Mutational analysis of a nanobody designed against HypA

Target, the hydrogenase maturation factor HypA from Pseudomonadota: MHELAVCQSVIRQAEAVAREHGARGITRIRLRIGVLSGVEPELLARAFPLAQAGTLAEGASLEMESLPVRVVCNRCEAESEVPANRLLCGVCGDWQTRVISGEEMLLESLELVTAEEGEHV

Starting nanobody, numbered sequentially along the chain: DVQLQASGGGSVQAGGSLRLSCVASQNVSGFLQLGWYRQVPGSQRERVALIWAGETEYAGSVEGRFTISRDNAKNSIYLQMNNLKPEDSAVYYCRATGFGDYWGQGTQVTVSS

A model of the two together, with the target as the first chain:
């Protein structure tokens, strides 16, 4: 049930933002999901209808895109997109890299329904 | 914009304890993930602890010894580190993700044998 708990956390944050803007509902939630996050988008999508019931996000669509793995090289300072199982600099091939993206989940945007008409956040 | 300020690092002998703190310029309850990472010079940064979806997750190397927590009233995230070992020596960074991806500046932990 990790994916259900993730959906509930996403909806909770989306609701907090919606209430801050005086919204009466959420119509769309856009997420970016890191390849290294441990979250499976298909399982998240299956859990979302259960999590959204009875919330401000009831009826909302969930859109998900991947966050690729990006590293920065300690040798040449280049940033590059790399395979998750091979964290080498995409420019010089050096192994001394730092992961800068791909382990996280981001709430990219919300579509809201307010008294002042739909807002994007 | 969100700023994270990490502190609490220092030098300690093996077996000792430290508590790291990270203060956010905005409410920490508004983030999806709150975590601590560490990096030894010349190595890749690794995730040490994470608060996500009402649960905590830990790297296997620190499970049972480290505890991540938060205090929403103080906009703070903590890492309690017990039974420290020399291999725990690293720069520790806090991180918060949600409508953005923010990192603290790091705090050095040095564990001597």
């Amino acid at each position: 049930m990790h994916e259900l708990a993730v959906c509930q956390s996403v909806i909770r944050q989306a609701e907090a933002v919606a209430r801050e803007h005086g919204a009466r509902g959420i119509t769309r939630i856009r997420l970016r999901i890191g390849v290294l996050s441990g979250v499976e988008p298909e399982l998240l999508a299956r859990a979302f209808p259960l999590a959204q019931a009875g919330t401000l996000a009831e009826g909302a669509s969930l859109e998900m895109e991947s966050l690729p793995v990006r590293v920065v090289c300690n040798r040449c300072e280049a940033e590059s997109e790399v395979p998750a199982n091979r964290l080498l600099c995409g420019v010089c091939g050096d192994w001394q890299t730092r992961v800068i993206s791909g382990e996280e989940m981001l709430l990219e945007s919300l579509e809201l329904v307010t008294a002042e008409e739909g807002e994007h956040v | 914009d969100v700023q994270l300020q990490a502190s609490g690092g220092g030098s300690v002998q093996a077996g000792g304890s430290l508590r790291l703190s990270c203060v956010a310029s905005q409410n920490v309850s508004g983030f999806l993930q709150l975590g601590w990472y560490r990096q030894v010079p010349g190595s890749q940064r690794e995730r040490v602890a994470l608060i996500w979806a009402g649960e905590t997750e830990y790297a296997g190397s620190v499970e049972g010894r480290f505890t991540i927590s938060r205090d929403n009233a103080k906009n703070s995230i903590y890492l309690q580190m017990n039974n420290l070992k020399p291999e725990d020596s690293a720069v520790y960074y806090c991180r918060a993700t949600g409508f953005g991806d923010y990192w603290g500046q790091g705090t050095q932990v040095t564990v001597s044998s």

All structures and outcomes below were computed, and none was measured.

(1) For binder tryptophan 52 to leucine, the predicted verdict on binding was strongly favorable. In CDR2, Trp52 had rested against target Val6, Val39 and Met105, and the leucine kept only Val6. However, binder Gln33 gained contact with target Met105 and a hydrogen bond to the Glu103 backbone, and binder Glu55 bonded to target His2. Removing the bulky ring may have let these neighbors settle closer. This variant became the working design.

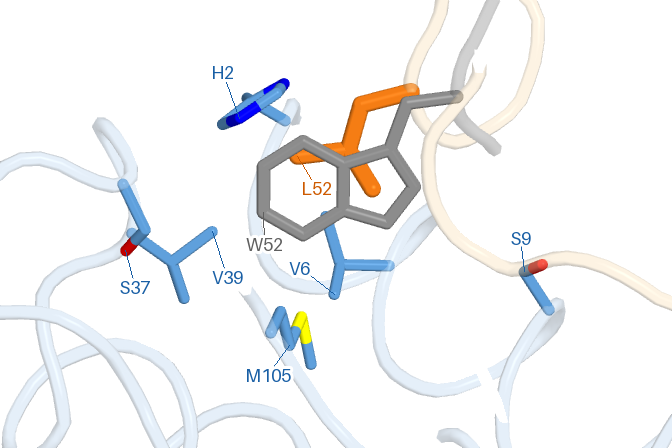
Tryptophan 52 to leucine near target Val6, Val39 and Met105, with the old side chain gray, the new one orange and target residues blue. These views use one predicted model apiece and draw its polar contacts as dashes; a bond that most other predictions lack is treated as absent in the text.

(2) In this binder, serine 29 to asparagine, phenylalanine 31 to leucine, glutamate 55 to aspartate and phenylalanine 99 to methionine together boosted predicted binding. In CDR1, Asn29 grazed target Arg12, and Leu31 made a backbone hydrogen bond to Gln13, which the phenylalanine had only brushed. Asp55 kept the bond to target His2 and also lay against it. In CDR3, Met99 retained hydrophobic contact with target Val17 and Leu107 but gave up Leu110. The gain could not be assigned to any one mutation, and all four were carried forward.

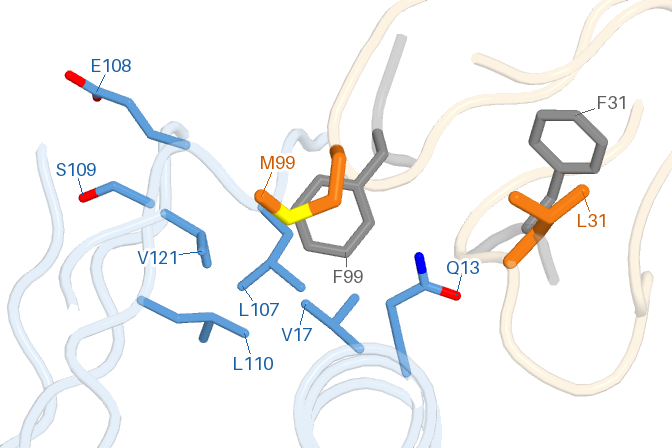
Phenylalanine 99 to methionine and phenylalanine 31 to leucine, with target Gln13, Val17, Leu107 and Leu110.

(3) Combining binder asparagine 29 to isoleucine, glycine 30 to alanine, leucine 32 to glutamate and leucine 52 to isoleucine sent predicted binding sharply downward. The variant could not be placed reliably on the target and was dropped. Of the residues replaced, only Leu32 had made substantial contact, with target Val10, Met105 and Leu106. A charge in that hydrophobic patch was a plausible cause, although it was not tested alone.

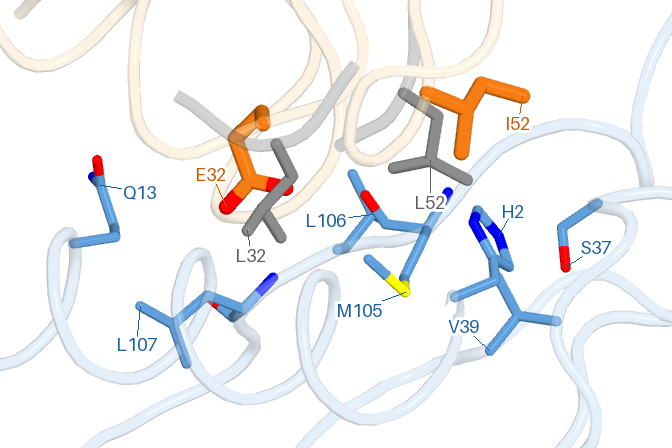
Leucine 32 to glutamate and leucine 52 to isoleucine, laid onto the earlier design's pose near target Gln13, Val39, Met105 and Leu106.

(4) Under binder glycine 98 to tryptophan, predicted binding was severely impaired. No dependable binding arrangement emerged, and the glycine was kept. This CDR3 residue had formed a backbone-to-backbone hydrogen bond with Leu107 in a target strand. Such pairing draws two chains close together, probably leaving too little room for an indole ring.

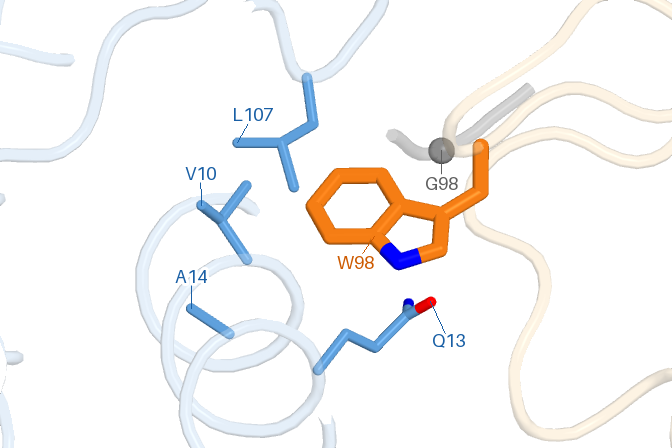
Glycine 98 to tryptophan, with target Val10, Gln13, Ala14 and Leu107.

(5) With binder glycine 30 to tyrosine, glutamine 33 to proline, alanine 53 to aspartate and glycine 98 to leucine, binding was expected to fall far below that of the working design. The complex was too uncertain to interpret, and the variant was discarded. Gln33 had hydrogen-bonded to the target backbone at Glu103 and Met105, which proline cannot do. The variant also put a charge where Ala53 had met nonpolar target Ala5 and Val6, and added bulk at both glycines. Any of these changes could have contributed.

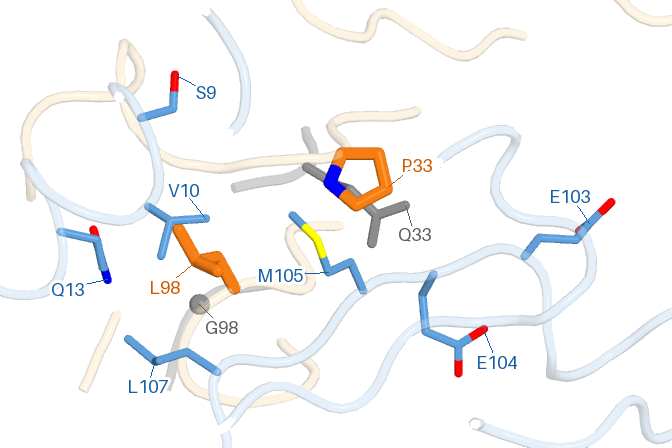
Glycine 98 to leucine and glutamine 33 to proline, with target Gln13, Glu103, Met105 and Leu107.

(6) For binder glutamine 33 to glycine, leucine 52 to glutamine, alanine 53 to tyrosine and glycine 98 to isoleucine, the computed verdict was strongly unfavorable. Again no trustworthy complex was obtained, and nothing was retained. The variant removed the Gln33 side chain that had reached the target backbone, made the lightly engaged position 52 polar, and enlarged small residues facing target Val6 and Leu107. These effects could not be separated.

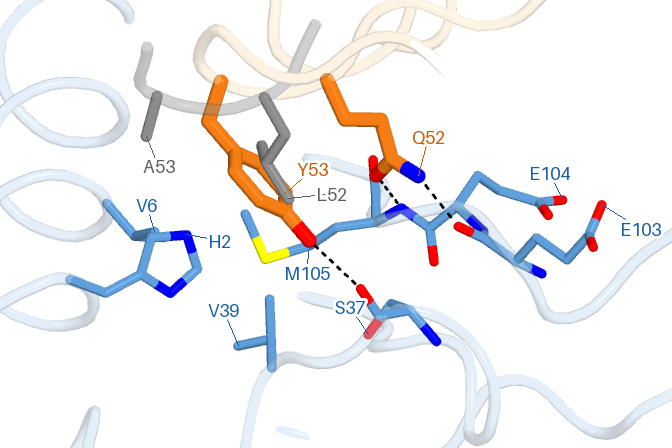
Alanine 53 to tyrosine and leucine 52 to glutamine, with target His2, Val6, Val39 and Met105.

(7) In this binder, leucine 32 to isoleucine reduced predicted binding. The leucine had spanned target Val10 in the helix and Met105 and Leu106 in the strand, whereas isoleucine reached only Met105. Because the two residues are equal in size and similarly hydrophobic, shape was the likely difference: isoleucine branches nearer the backbone. Leu32 was kept.

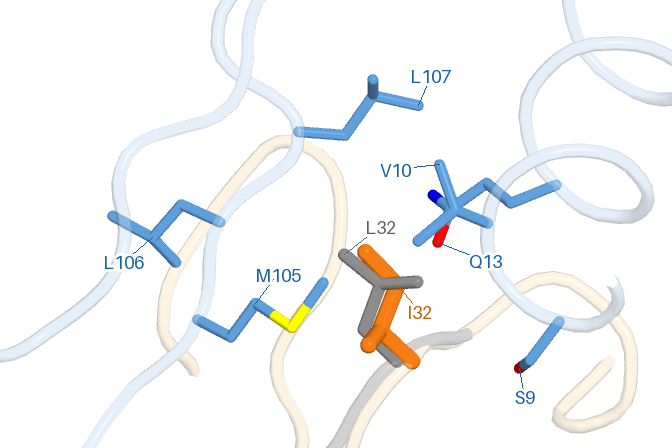
Leucine 32 to isoleucine, with target Val10, Met105 and Leu106.

(8) Binder alanine 53 to leucine moved predicted binding steeply downward. The CDR2 alanine had fitted against Ala5 and Val6 of the target helix, but with leucine the nanobody had no well-defined position. The side chain remained nonpolar, so crowding against the helix seemed the likeliest explanation. The alanine stayed.

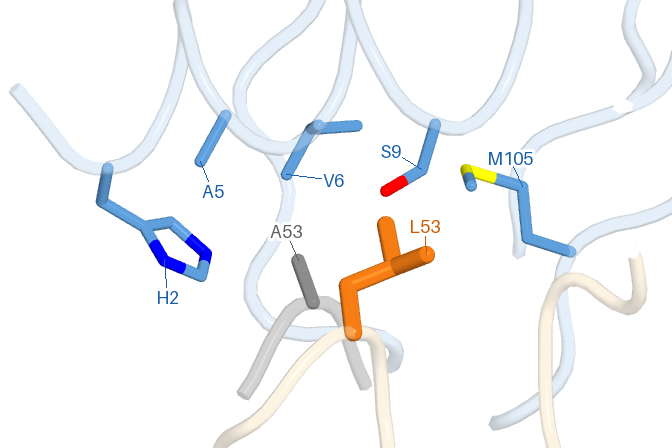
Alanine 53 to leucine, with target His2, Ala5, Val6 and Ser9.

(9) Under binder arginine 95 to lysine, modelled binding was greatly impaired. The variant could not be positioned with confidence and was set aside. Arg95, at the base of CDR3, had made only glancing contact with target Glu104 in the working design, and lysine preserved its charge. The contacts did not explain so large a loss.

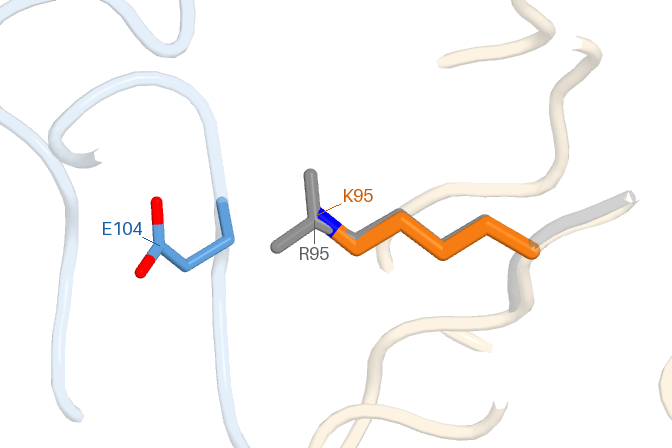
Arginine 95 to lysine, laid onto the earlier design's pose beside target Glu104.

(10) With binder aspartate 55 to tyrosine, binding was expected to increase relative to the working design. The tyrosine gave up the hydrogen bond to target His2 but lay against both His2 and Ala5, a surface that may suit a broad aromatic ring. Elsewhere, binder Asn29 came to rest on target Ala16 and Glu20 and hydrogen-bonded to Glu20, while binder Leu32 and Thr97 lost contact with Leu106. This suggested a small shift toward the target helix. The variant became the new working design.

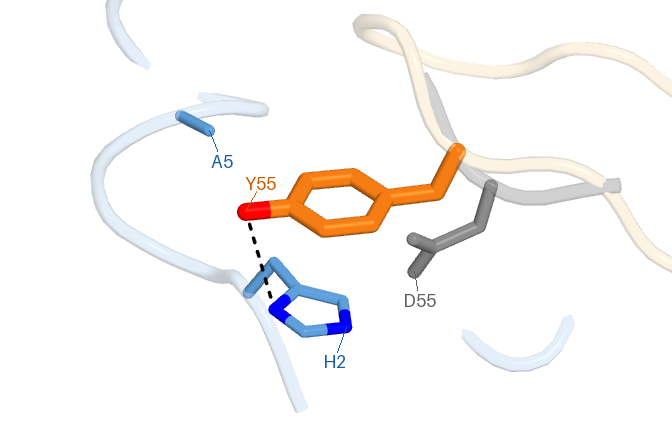
Aspartate 55 to tyrosine, with target His2 and Ala5.

(11) For binder tyrosine 55 to leucine, the predicted verdict was strongly unfavorable. Leucine still touched target His2 but missed Ala5, and binder Asn29 lost its hold on Ala16 and Glu20. New salt bridges from binder Arg95 to target Glu103 and Glu104 did not compensate. Hydrophobicity alone therefore seemed insufficient at this position, and Tyr55 was retained.

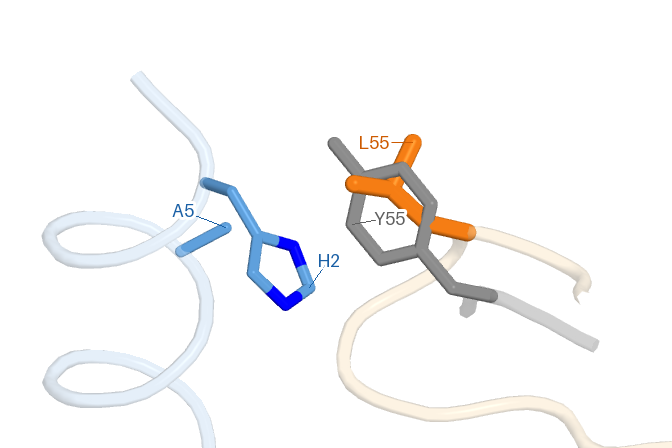
Tyrosine 55 to leucine, with target His2 and Ala5.

(12) In this binder, asparagine 29 to phenylalanine greatly reduced predicted binding. Asn29 had lain against target Ala16 and hydrogen-bonded to Glu20, whereas the ring, which cannot donate such a bond, found no stable partner. Binder Met99 also lost target Val17 and Ser109, while binder Gln33 and Arg47 gained hydrogen bonds to the target backbone at Ser37 and Leu36, respectively. The nanobody appeared to have slid toward that loop, and the mutation was rejected.

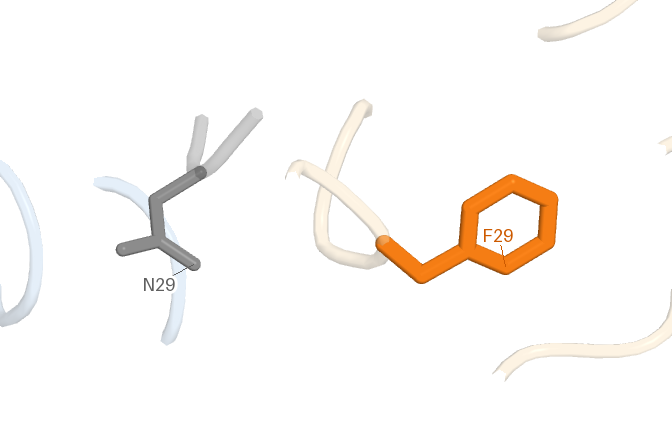
Asparagine 29 to phenylalanine, with the old binder laid onto the new pose and no target residue close enough to be drawn.

(13) Binder glycine 98 to threonine turned predicted binding sharply downward. The backbone hydrogen bond to target Leu107 survived, but binder Asn29 was parted from Ala16 and Glu20. Gains elsewhere, including a salt bridge from binder Arg95 to target Glu104, did not offset this. Even a modest side chain appeared to alter how the nanobody sat, so the glycine remained.

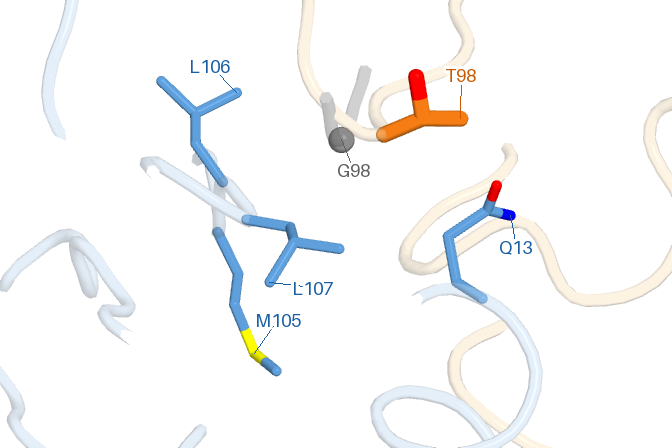
Glycine 98 to threonine, with target Gln13, Met105, Leu106 and Leu107.

(14) Under binder glycine 98 to leucine alone, predicted binding was heavily impaired. The leucine kept the backbone bond to target Leu107 and added contact with Gln13. As with threonine, however, binder Asn29 lost Ala16 and Glu20, this time forming a backbone hydrogen bond with target Gln13. The added side chain may have acted as a wedge against the helix, and it was not adopted.

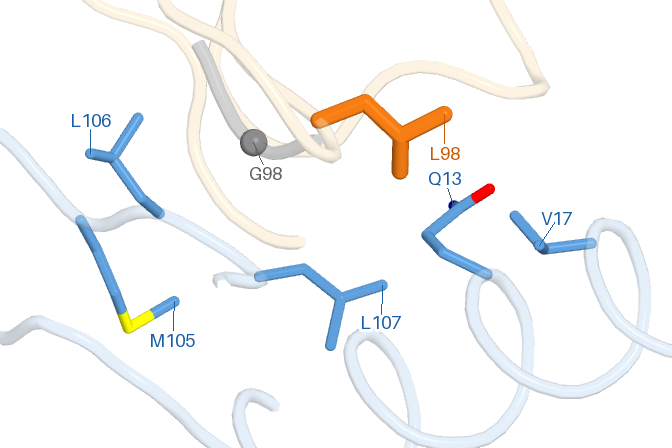
Glycine 98 to leucine, with target Gln13, Val17 and Leu107.

(15) With binder leucine 32 to tyrosine, alanine 53 to serine, tyrosine 55 to lysine and glycine 98 to tyrosine, binding was expected to drop far below that of the working design. No credible complex was found, and the variant was dropped. It placed large rings where Leu32 had met target Val10, Gln13 and Met105 and where Gly98 had paired with Leu107, and it altered both CDR2 residues touching target Ala5. The single mutations at position 98 suggested that this change could have sufficed, but the others may have contributed.

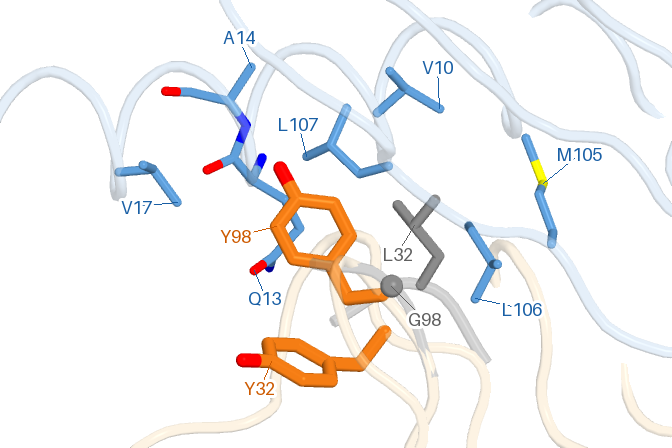
Leucine 32 to tyrosine and glycine 98 to tyrosine, laid onto the earlier design's pose near target Val10, Gln13, Met105 and Leu107.

(16) For binder leucine 31 to threonine, the predicted verdict on binding was essentially neutral. Both residues made a backbone hydrogen bond to target Gln13, which may explain why the side chain mattered little. Elsewhere, changes appeared to balance: among them, binder Arg95 gained a salt bridge to target Glu104, while binder Thr97 lost its bond to the Met105 backbone. The working design kept Leu31.

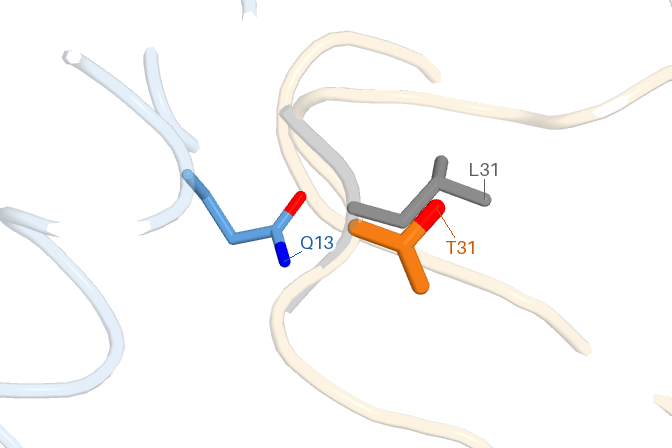
Leucine 31 to threonine, with target Gln13.

(17) In this binder, asparagine 29 to histidine, tyrosine 55 to leucine, glycine 98 to leucine and glycine 100 to tyrosine together greatly reduced predicted binding. The variant's placement was unresolved, and it was not kept. Each leucine substitution had already been strongly unfavorable alone in the predictions. The effects of replacing Asn29, the partner of target Glu20, and Gly100, which had only skimmed target Leu106, could not be judged separately.

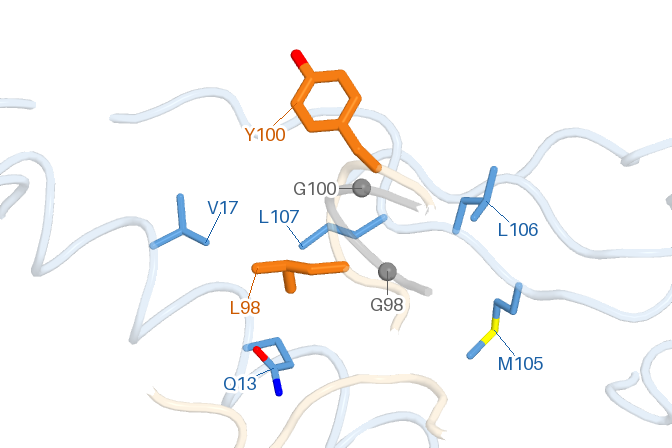
Glycine 98 to leucine and glycine 100 to tyrosine, with target Gln13, Val17, Leu106 and Leu107.

The best design overall was variant 10, which differed from the start at Asn29, Leu31, Leu52, Tyr55 and Met99. Its predicted binding was far better than that of the starting nanobody, and its interface was modelled with moderate confidence.

Final nanobody: DVQLQASGGGSVQAGGSLRLSCVASQNVNGLLQLGWYRQVPGSQRERVALILAGYTEYAGSVEGRFTISRDNAKNSIYLQMNNLKPEDSAVYYCRATGMGDYWGQGTQVTVSS

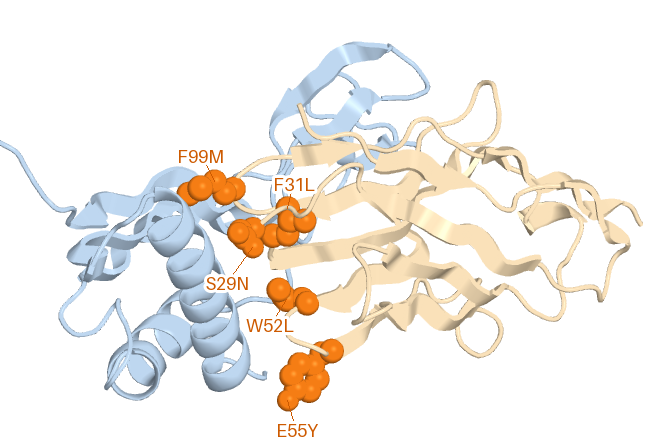
The whole final complex, with the target pale blue, the binder pale orange and side chains that differ from the start as orange spheres.

The predictions favored a binder that engaged both the target helix from Ala5 to Glu20 and the strand from Glu104 to Leu107. Along the strand, they favored hydrogen bonds to the target backbone, from binder Gln33 and Thr97 to Met105 and from Gly98 to Leu107. Between helix and strand, they favored leucine at binder position 32 against target Val10 and Met105, with hydrophobic Met99 covering Val17 and Leu107. Along the helix, the preferred binder residues were an aromatic tyrosine at 55 over target His2 and Ala5, a small alanine at 53 against Ala5 and Val6, and a polar asparagine at 29 bonded to Glu20. Binder position 31 accepted leucine or threonine, and position 95 preferred arginine to lysine for unclear reasons.

The changes to avoid, according to the predictions, were adding a side chain at binder position 98, adding bulk at 53, using isoleucine at 32 or leucine at 55, and placing phenylalanine at 29 or tryptophan at 52. Extra salt bridges to target Glu103 or Glu104 did not make up for losing contact with the helix.